The target is ribonuclease VapC from Actinomycetes.

Target sequence: MQVVDASAVLDLLLRTPRGERVHALLDRDDVWAPQLVEVEVCSALARLERAGKVSPERLTRAYDSWRTFPYTAVSLSALRDRAWLLRDSVRVVDAFYVAAAVTLGAPLLTSDARLARSPVKGAAILLAQ

Starting binder: MERKKLIEKFKKNPEAKKLLEKRKEAKKKGINVNVFTSEELEAAKESADSLEEFQAFLKALAK

Co-folded model of the target and the binder:
Amino acid sequence: MQVVDASAVLDLLLRTPRGERVHALLDRDDVWAPQLVEVEVCSALARLERAGKVSPERLTRAYDSWRTFPYTAVSLSALRDRAWLLRDSVRVVDAFYVAAAVTLGAPLLTSDARLARSPVKGAAILLAQ
Amino acid sequence: MERKKLIEKFKKNPEAKKLLEKRKEAKKKGINVNVFTSEELEAAKESADSLEEFQAFLKALAK
Repeated sequence: MQVVDASAVLDLLLRTPRGERVHALLDRDDVWAPQLVEVEVCSALARLERAGKVSPERLTRAYDSWRTFPYTAVSLSALRDRAWLLRDSVRVVDAFYVAAAVTLGAPLLTSDARLARSPVKGAAILLAQ
Repeated sequence: MERKKLIEKFKKNPEAKKLLEKRKEAKKKGINVNVFTSEELEAAKESADSLEEFQAFLKALAK
């Protein structure tokens, strides 16, 4: 069982070098995330398009892969109180992913080194680098 | 651990049994059940004697 954040998902969808590391660490049959990941993945893909950082072809392939990405979601209301308690240790958006990892007793897989360095307790953080 | 044995252990908790039946009915209606609620997480926690069992109950429910 693993929790993934939007950074790990994006690197996997975009097939970056870090995405190869995410793929190697991924427990493919047992991926979990806060439902917030839906917003974050789409928002990040849209930002990359606007910045001209991804070709239209690459964007289409990434989004199509996202549409079929197998994961189990946790409701935000199930995570809200624990995420709120973490607000002094991490950004509140990141706190929902840490809260999911703590609640499930599972590691958090991220490609965000800042999140991996965060002073969080109760969950192991796996950094894809 | 056998999924059938896990489900039978989970059903010994009346609240967990109710949530399992609700999830089964939602699936028959084509309703997406891939989002886990506080009630389902708590029921799995109450029915489990270990982290391994807790995670196994959640995986069995996600099927």

All structures and outcomes here come from computation, with no experimental measurement.

## Variant 1

Q: Binder N34 and F36 form backbone hydrogen bonds with target A73. F36 also bonds to target S75 and rests on W32 and T72, while binder S38 meets target A78. What do N34->D, F36->K and S38->D do?

A: The variant comes out far behind in the prediction, with no reliable pose. Charges may suit this largely uncharged surface poorly.

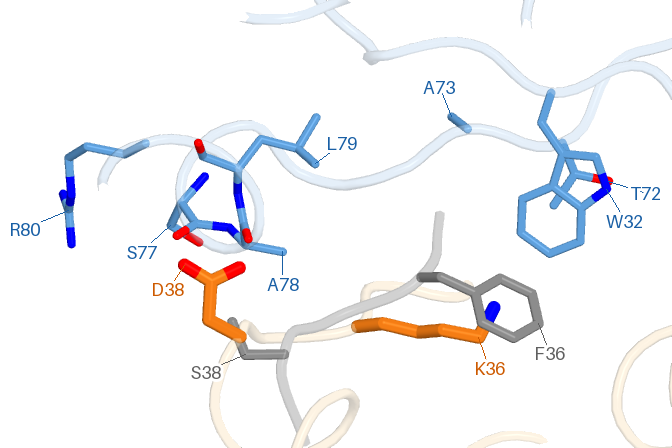
F36->K and S38->D on the earlier design's pose near target W32 and A78, with old side chains gray, new ones orange and target residues blue. The close-ups each come from a single predicted structure, whose polar contacts are dashed; the text counts only contacts that most of the models share.

## Variant 2

Q: Binder F36 covers target W32 and T72, S38 touches target A78, and L58 lies against target M1 and W32. What about F36->R, S38->L and L58->Q?

A: The variant ranks lower. R36 keeps the backbone bonds and L38 still meets target A78, but R36 loses target T72 and Q58 loses target M1. Polar groups probably cover target W32 less well.

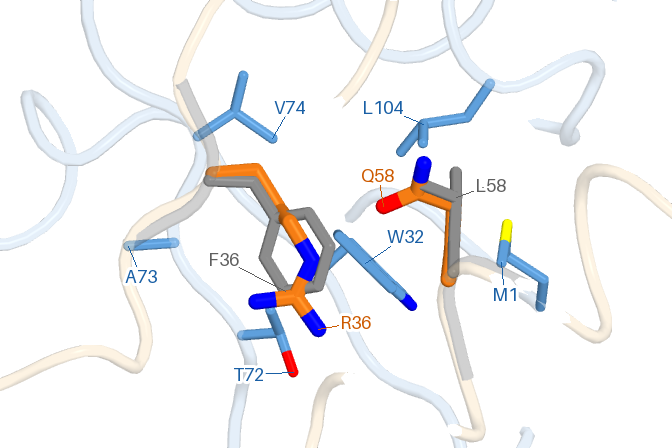
F36->R and L58->Q near target M1, W32 and T72.

## Variant 3

Q: Binder V35 sits against target Q35, A73 and S75, L41 grazes target V74, A78, T103 and L104, and L58 meets target M1 and W32. How do V35->Y, L41->A and L58->S fare?

A: They are computed to be strongly unfavorable, leaving the pose uncertain. Tyrosine may crowd its site while the smaller residues give up nonpolar surface.

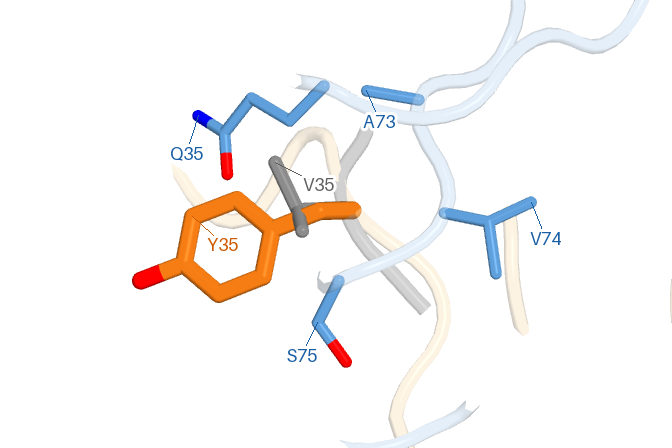
V35->Y near target Q35, A73 and S75.

## Variant 4

Q: Binder K59 forms a salt bridge with target D30, A60 has no steady contact, and A62 brushes target W32 and T72. What follows from K59->R, A60->L and A62->K?

A: The variant comes out ahead in the prediction and becomes the working design. R59 keeps the bridge, K62 adds its own to target D30 and hydrogen-bonds to target T72, and L60 stays off the interface. More positive charge beside the aspartate plausibly helps, though no replacement is isolated.

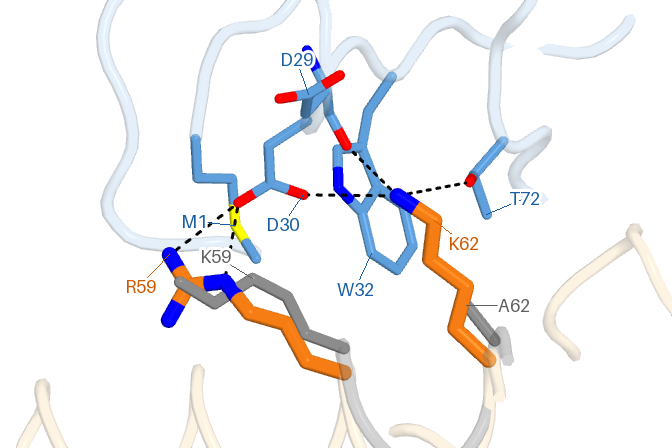
A62->K and K59->R near target D30 and T72.

## Variant 5

Q: Binder L51 rests on target G105, and L58 on target W32. What happens with L51->F and L58->I?

A: The predicted effect is negative. F51 additionally reaches target L104 and I58 still touches target W32, so the contacts do not explain the decline.

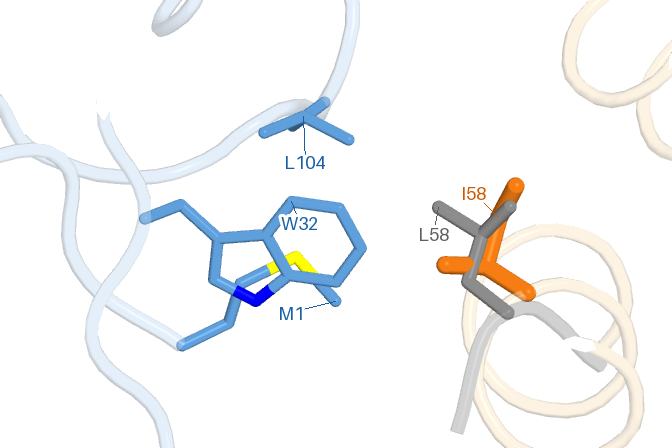
L58->I near target M1, W32 and L104.

## Variant 6

Q: Binder S38 touches target A78, and L41 skims target V74, A78, T103 and L104. What do S38->G and L41->A bring?

A: They are expected to hurt badly, and no dependable pose emerges. Both remove packing surface, and glycine may loosen the binder's third helix.

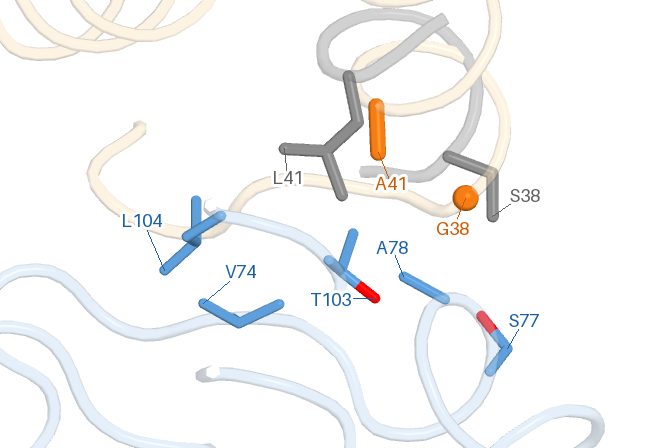
S38->G and L41->A near target A78, T103 and L104.

## Variant 7

Q: Binder N34 bonds to the backbone of target Y71 and A73, L58 meets target W32, and K62 engages target D30 and T72. What about N34->T, L58->W and K62->Y?

A: The variant ranks far lower, without a credible pose. Tyrosine cannot form the salt bridge, and tryptophan may be too bulky beside target W32.

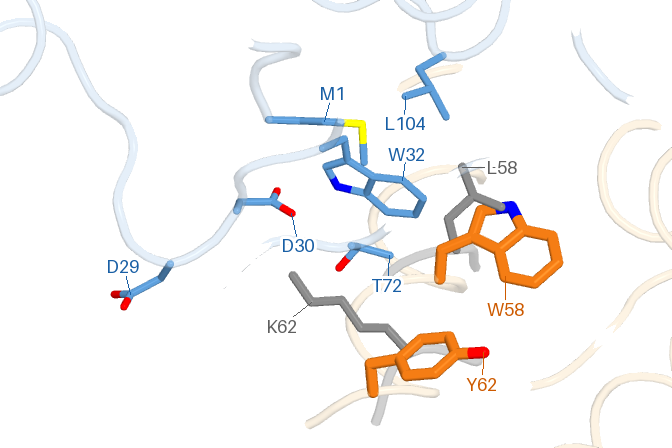
K62->Y and L58->W on the earlier design's pose, near target D30 and W32.

## Variant 8

Q: Binder V35 contacts target Q35, A73 and S75, F36 covers target W32 and T72, and R59 pairs with target D30. How do V35->A, F36->Y and R59->E fare?

A: The predicted effect is strongly negative, and the pose is unresolved. Glutamate likely repels target D30, though the smaller A35 or the hydroxyl of Y36 could also contribute.

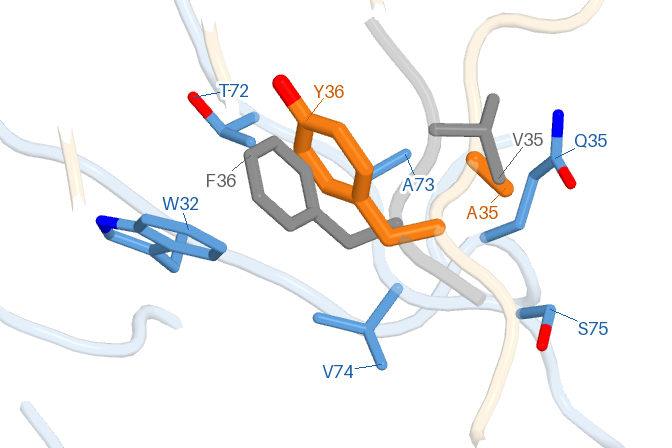
F36->Y and V35->A near target W32, Q35 and A73.

## Variant 9

Q: Binder F36 lies on target W32 and T72, and R59 bridges to target D30. What comes of F36->N and R59->F?

A: This pair is computed to be highly unfavorable, with no trustworthy pose. It probably sacrifices both nonpolar packing and charge pairing.

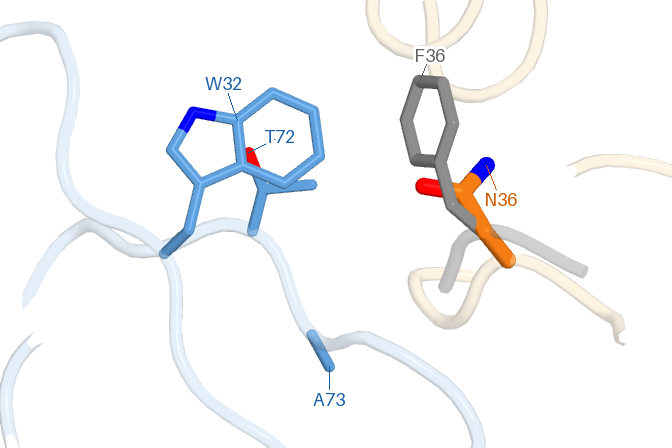
F36->N near target W32, T72 and A73.

## Variant 10

Q: Binder N34 bonds to target Y71 and A73, Q55 touches target M1 and bonds to the backbone of L104 and G105, and K62 engages target D30 and T72. What do N34->I, Q55->I and K62->M do?

A: The variant falls far behind in the prediction and lacks a convincing pose. These nonpolar side chains cannot supply the old hydrogen bonds or salt bridge, a likely cause.

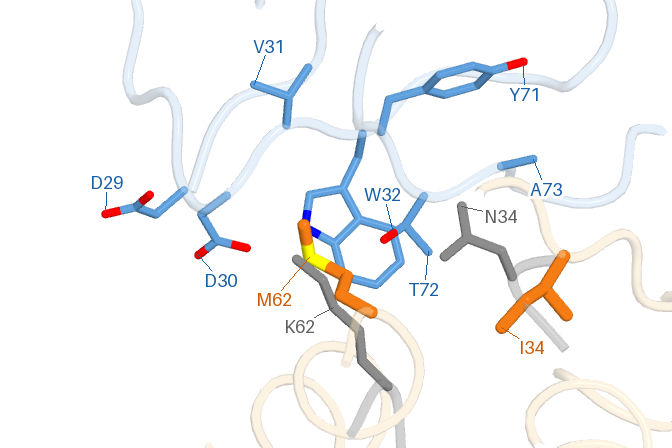
K62->M and N34->I near target D30, Y71 and T72.

## Variant 11

Q: Binder F36 covers target W32 and T72, while L41 only grazes target V74, A78, T103 and L104. What about F36->I and L41->I?

A: The variant ranks higher and becomes the working design. I36 retains that packing and the backbone pairing with target A73 and S75, and I41 settles against target T103. A snugger nonpolar fit may outweigh the loss of hydrogen bonds from binder 36 to target S75 and from K62 to target T72, and binder K45 approaching the like-charged target R82.

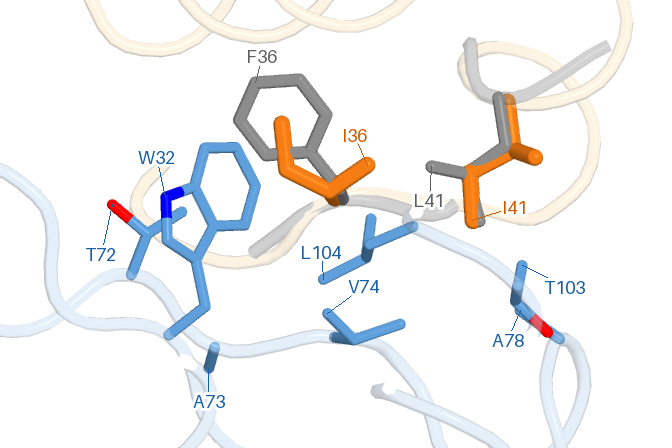
F36->I and L41->I near target W32, T72 and T103.

## Variant 12

Q: Binder V33 has no steady target contact, and S38 touches target A78. What follows from V33->T and S38->A?

A: The pair is expected to help, and the working design adopts it. A38 still meets target A78, and T33 makes no lasting contact. Binder N34 gains packing and a hydrogen bond with target T72, and K62 bonds to the backbone of target D29. Alanine may suit both its helix and its nonpolar neighbor, but T33 could share the credit.

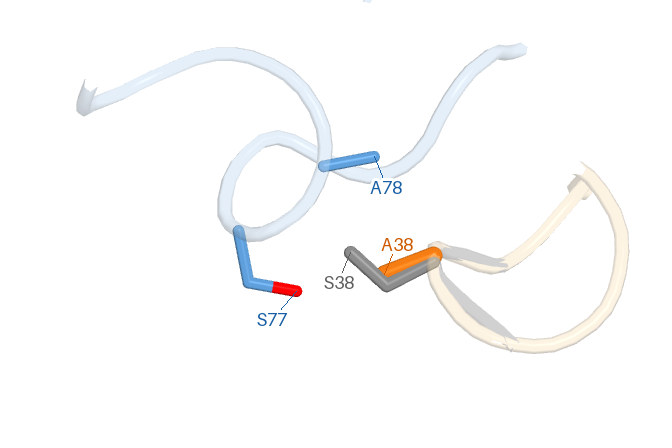
S38->A near target S77 and A78.

## Variant 13

Q: Binder I7, A16 and K27, in the first two helices, have no steady target contact. What do I7->V, A16->G and K27->R do?

A: The prediction is essentially unchanged, so the working design stays. The new residues also lie off the interface, which probably explains it.

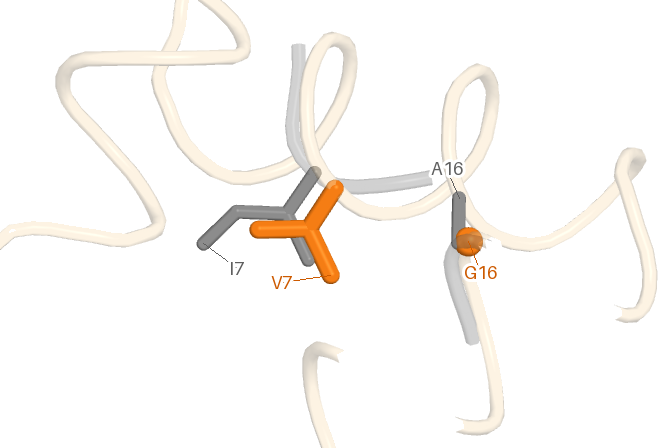
I7->V and A16->G, with no target residue nearby.

## Variant 14

Q: Binder I7 and L19 make no lasting target contact. How do I7->V and L19->F fare?

A: The variant ranks about level. Neither new residue engages the target. Binder N34 loses its hydrogen bond to target T72, apparently at little cost.

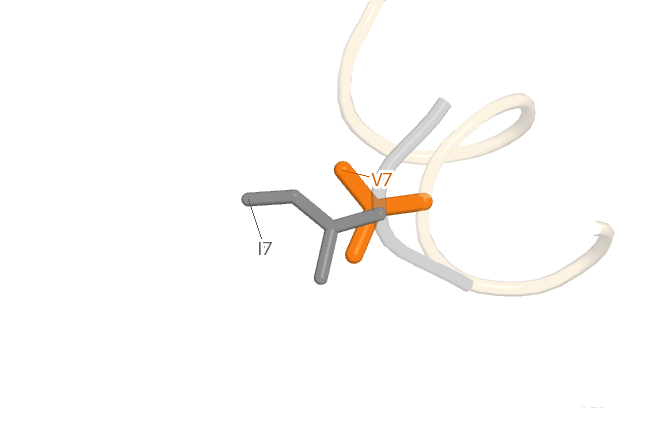
I7->V, with no target residue in range.

## Variant 15

Q: Binder I41 rests on target T103, and L51 on target G105. What happens with I41->S and L51->Q?

A: They are expected to hurt greatly. Q51 keeps target G105 and bonds to the backbone of L104, but S41 hardly reaches target T103, and binder F54 loses target L104. New hydrogen bonds, here and elsewhere, seem unable to replace nonpolar packing.

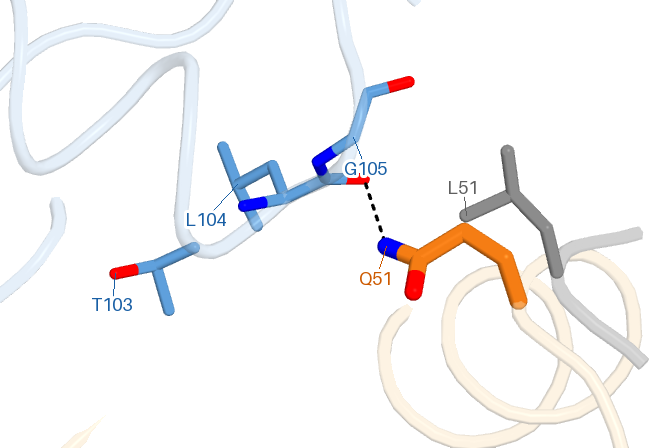
L51->Q near target T103, L104 and G105.

## Variant 16

Q: Binder K5 and L6, in the first helix, have no steady target contact. What about K5->E and L6->A?

A: The predicted effect is neutral, probably because both remain off the interface. The bond from binder N34 to target T72 again disappears.

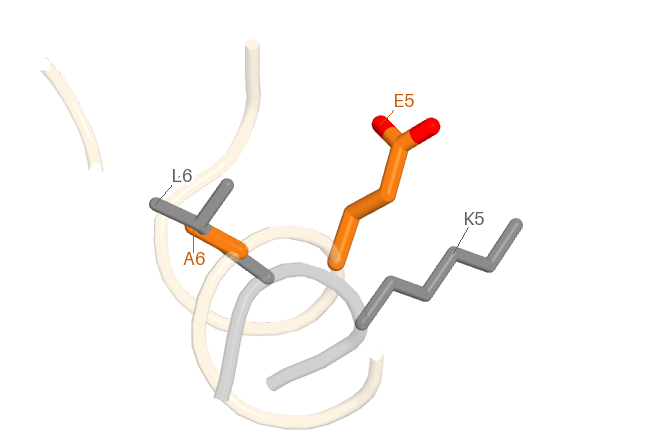
K5->E and L6->A, with no target residue nearby.

## Variant 17

Q: Binder N34 hydrogen-bonds to target Y71, T72 and A73, and V35 sits against target Q35, A73 and S75. What do N34->D and V35->W bring?

A: The variant ranks much lower. D34 loses those bonds and only brushes target A73, while W35 loses target S75. Aspartate cannot donate a side-chain hydrogen bond, and the bulky ring may displace the binder's loop.

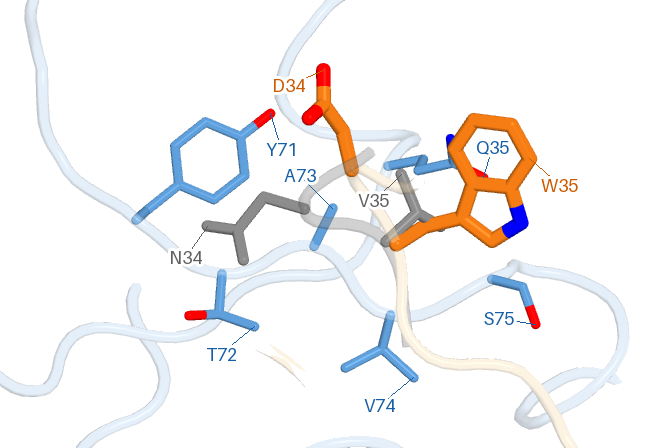
V35->W and N34->D near target Q35, Y71 and A73.

## Variant 18

Q: Binder K5, I31 and A56 have no lasting target contact. What comes of K5->E, I31->E and A56->E?

A: The variant comes out about even in the prediction. Binder N34 loses its bond to target T72 and R59 some packing, but the glutamates stay off the interface, which likely makes their charge tolerable.

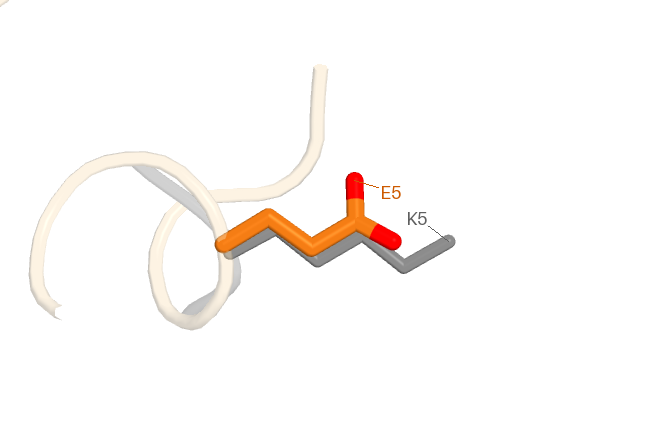
K5->E, with no target residue in range.

## Variant 19

Q: Binder L6 and K27 make no steady target contact. How do L6->A and K27->R fare?

A: They are computed to be neutral. Neither engages the target, and binder N34 loses its contacts with target T72, which appear dispensable.

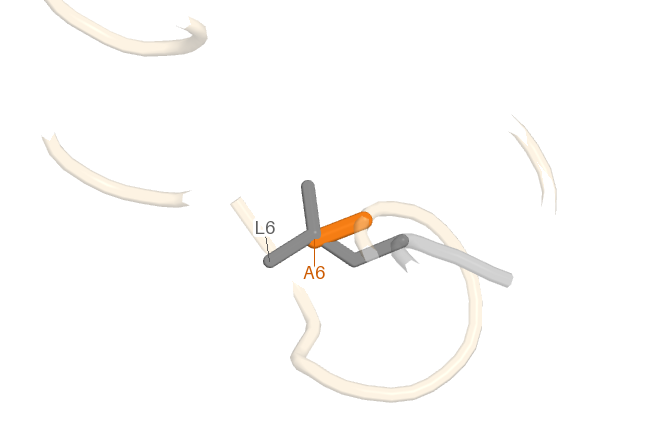
L6->A, with no target residue nearby.

## What the target wants

The best design is variant 12, which ranks far above the start and has a confidently predicted interface. It carries V33->T, F36->I, S38->A, L41->I, K59->R, A60->L and A62->K.

Final binder: MERKKLIEKFKKNPEAKKLLEKRKEAKKKGINTNVITAEEIEAAKESADSLEEFQAFLRLLKK

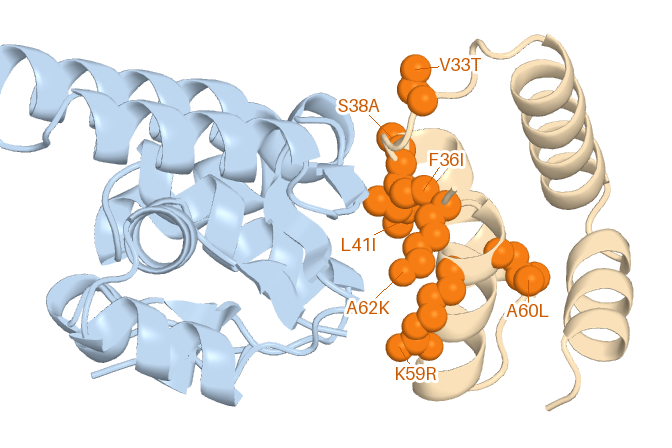
The final complex, with the target pale blue, the binder pale orange and side chains changed from the start as orange spheres.

Every variant combines replacements, so preferences at single positions are inferences. The predictions favor a binder loop whose backbone pairs with target A73 and S75. Within it, N34 bonds to the backbone of target Y71, a compact V35 fits beside target Q35, and a nonpolar I36 covers target W32 and T72.

In the helices, they favor a small A38 against target A78, I41 against target T103, and nonpolar L51, F54 and L58 against target G105, L104 and W32, respectively. Binder Q55 supplies hydrogen bonds to the backbone of target L104 and G105, while positive R59 and K62 pair with target D30.

The predictions argue against polar or charged residues at binder 36, 41, 51 and 58, large rings at 35 and 58, shrinking 41, replacing N34, and removing positive charge near target D30. The replacements tried in the binder's first two helices make little predicted difference.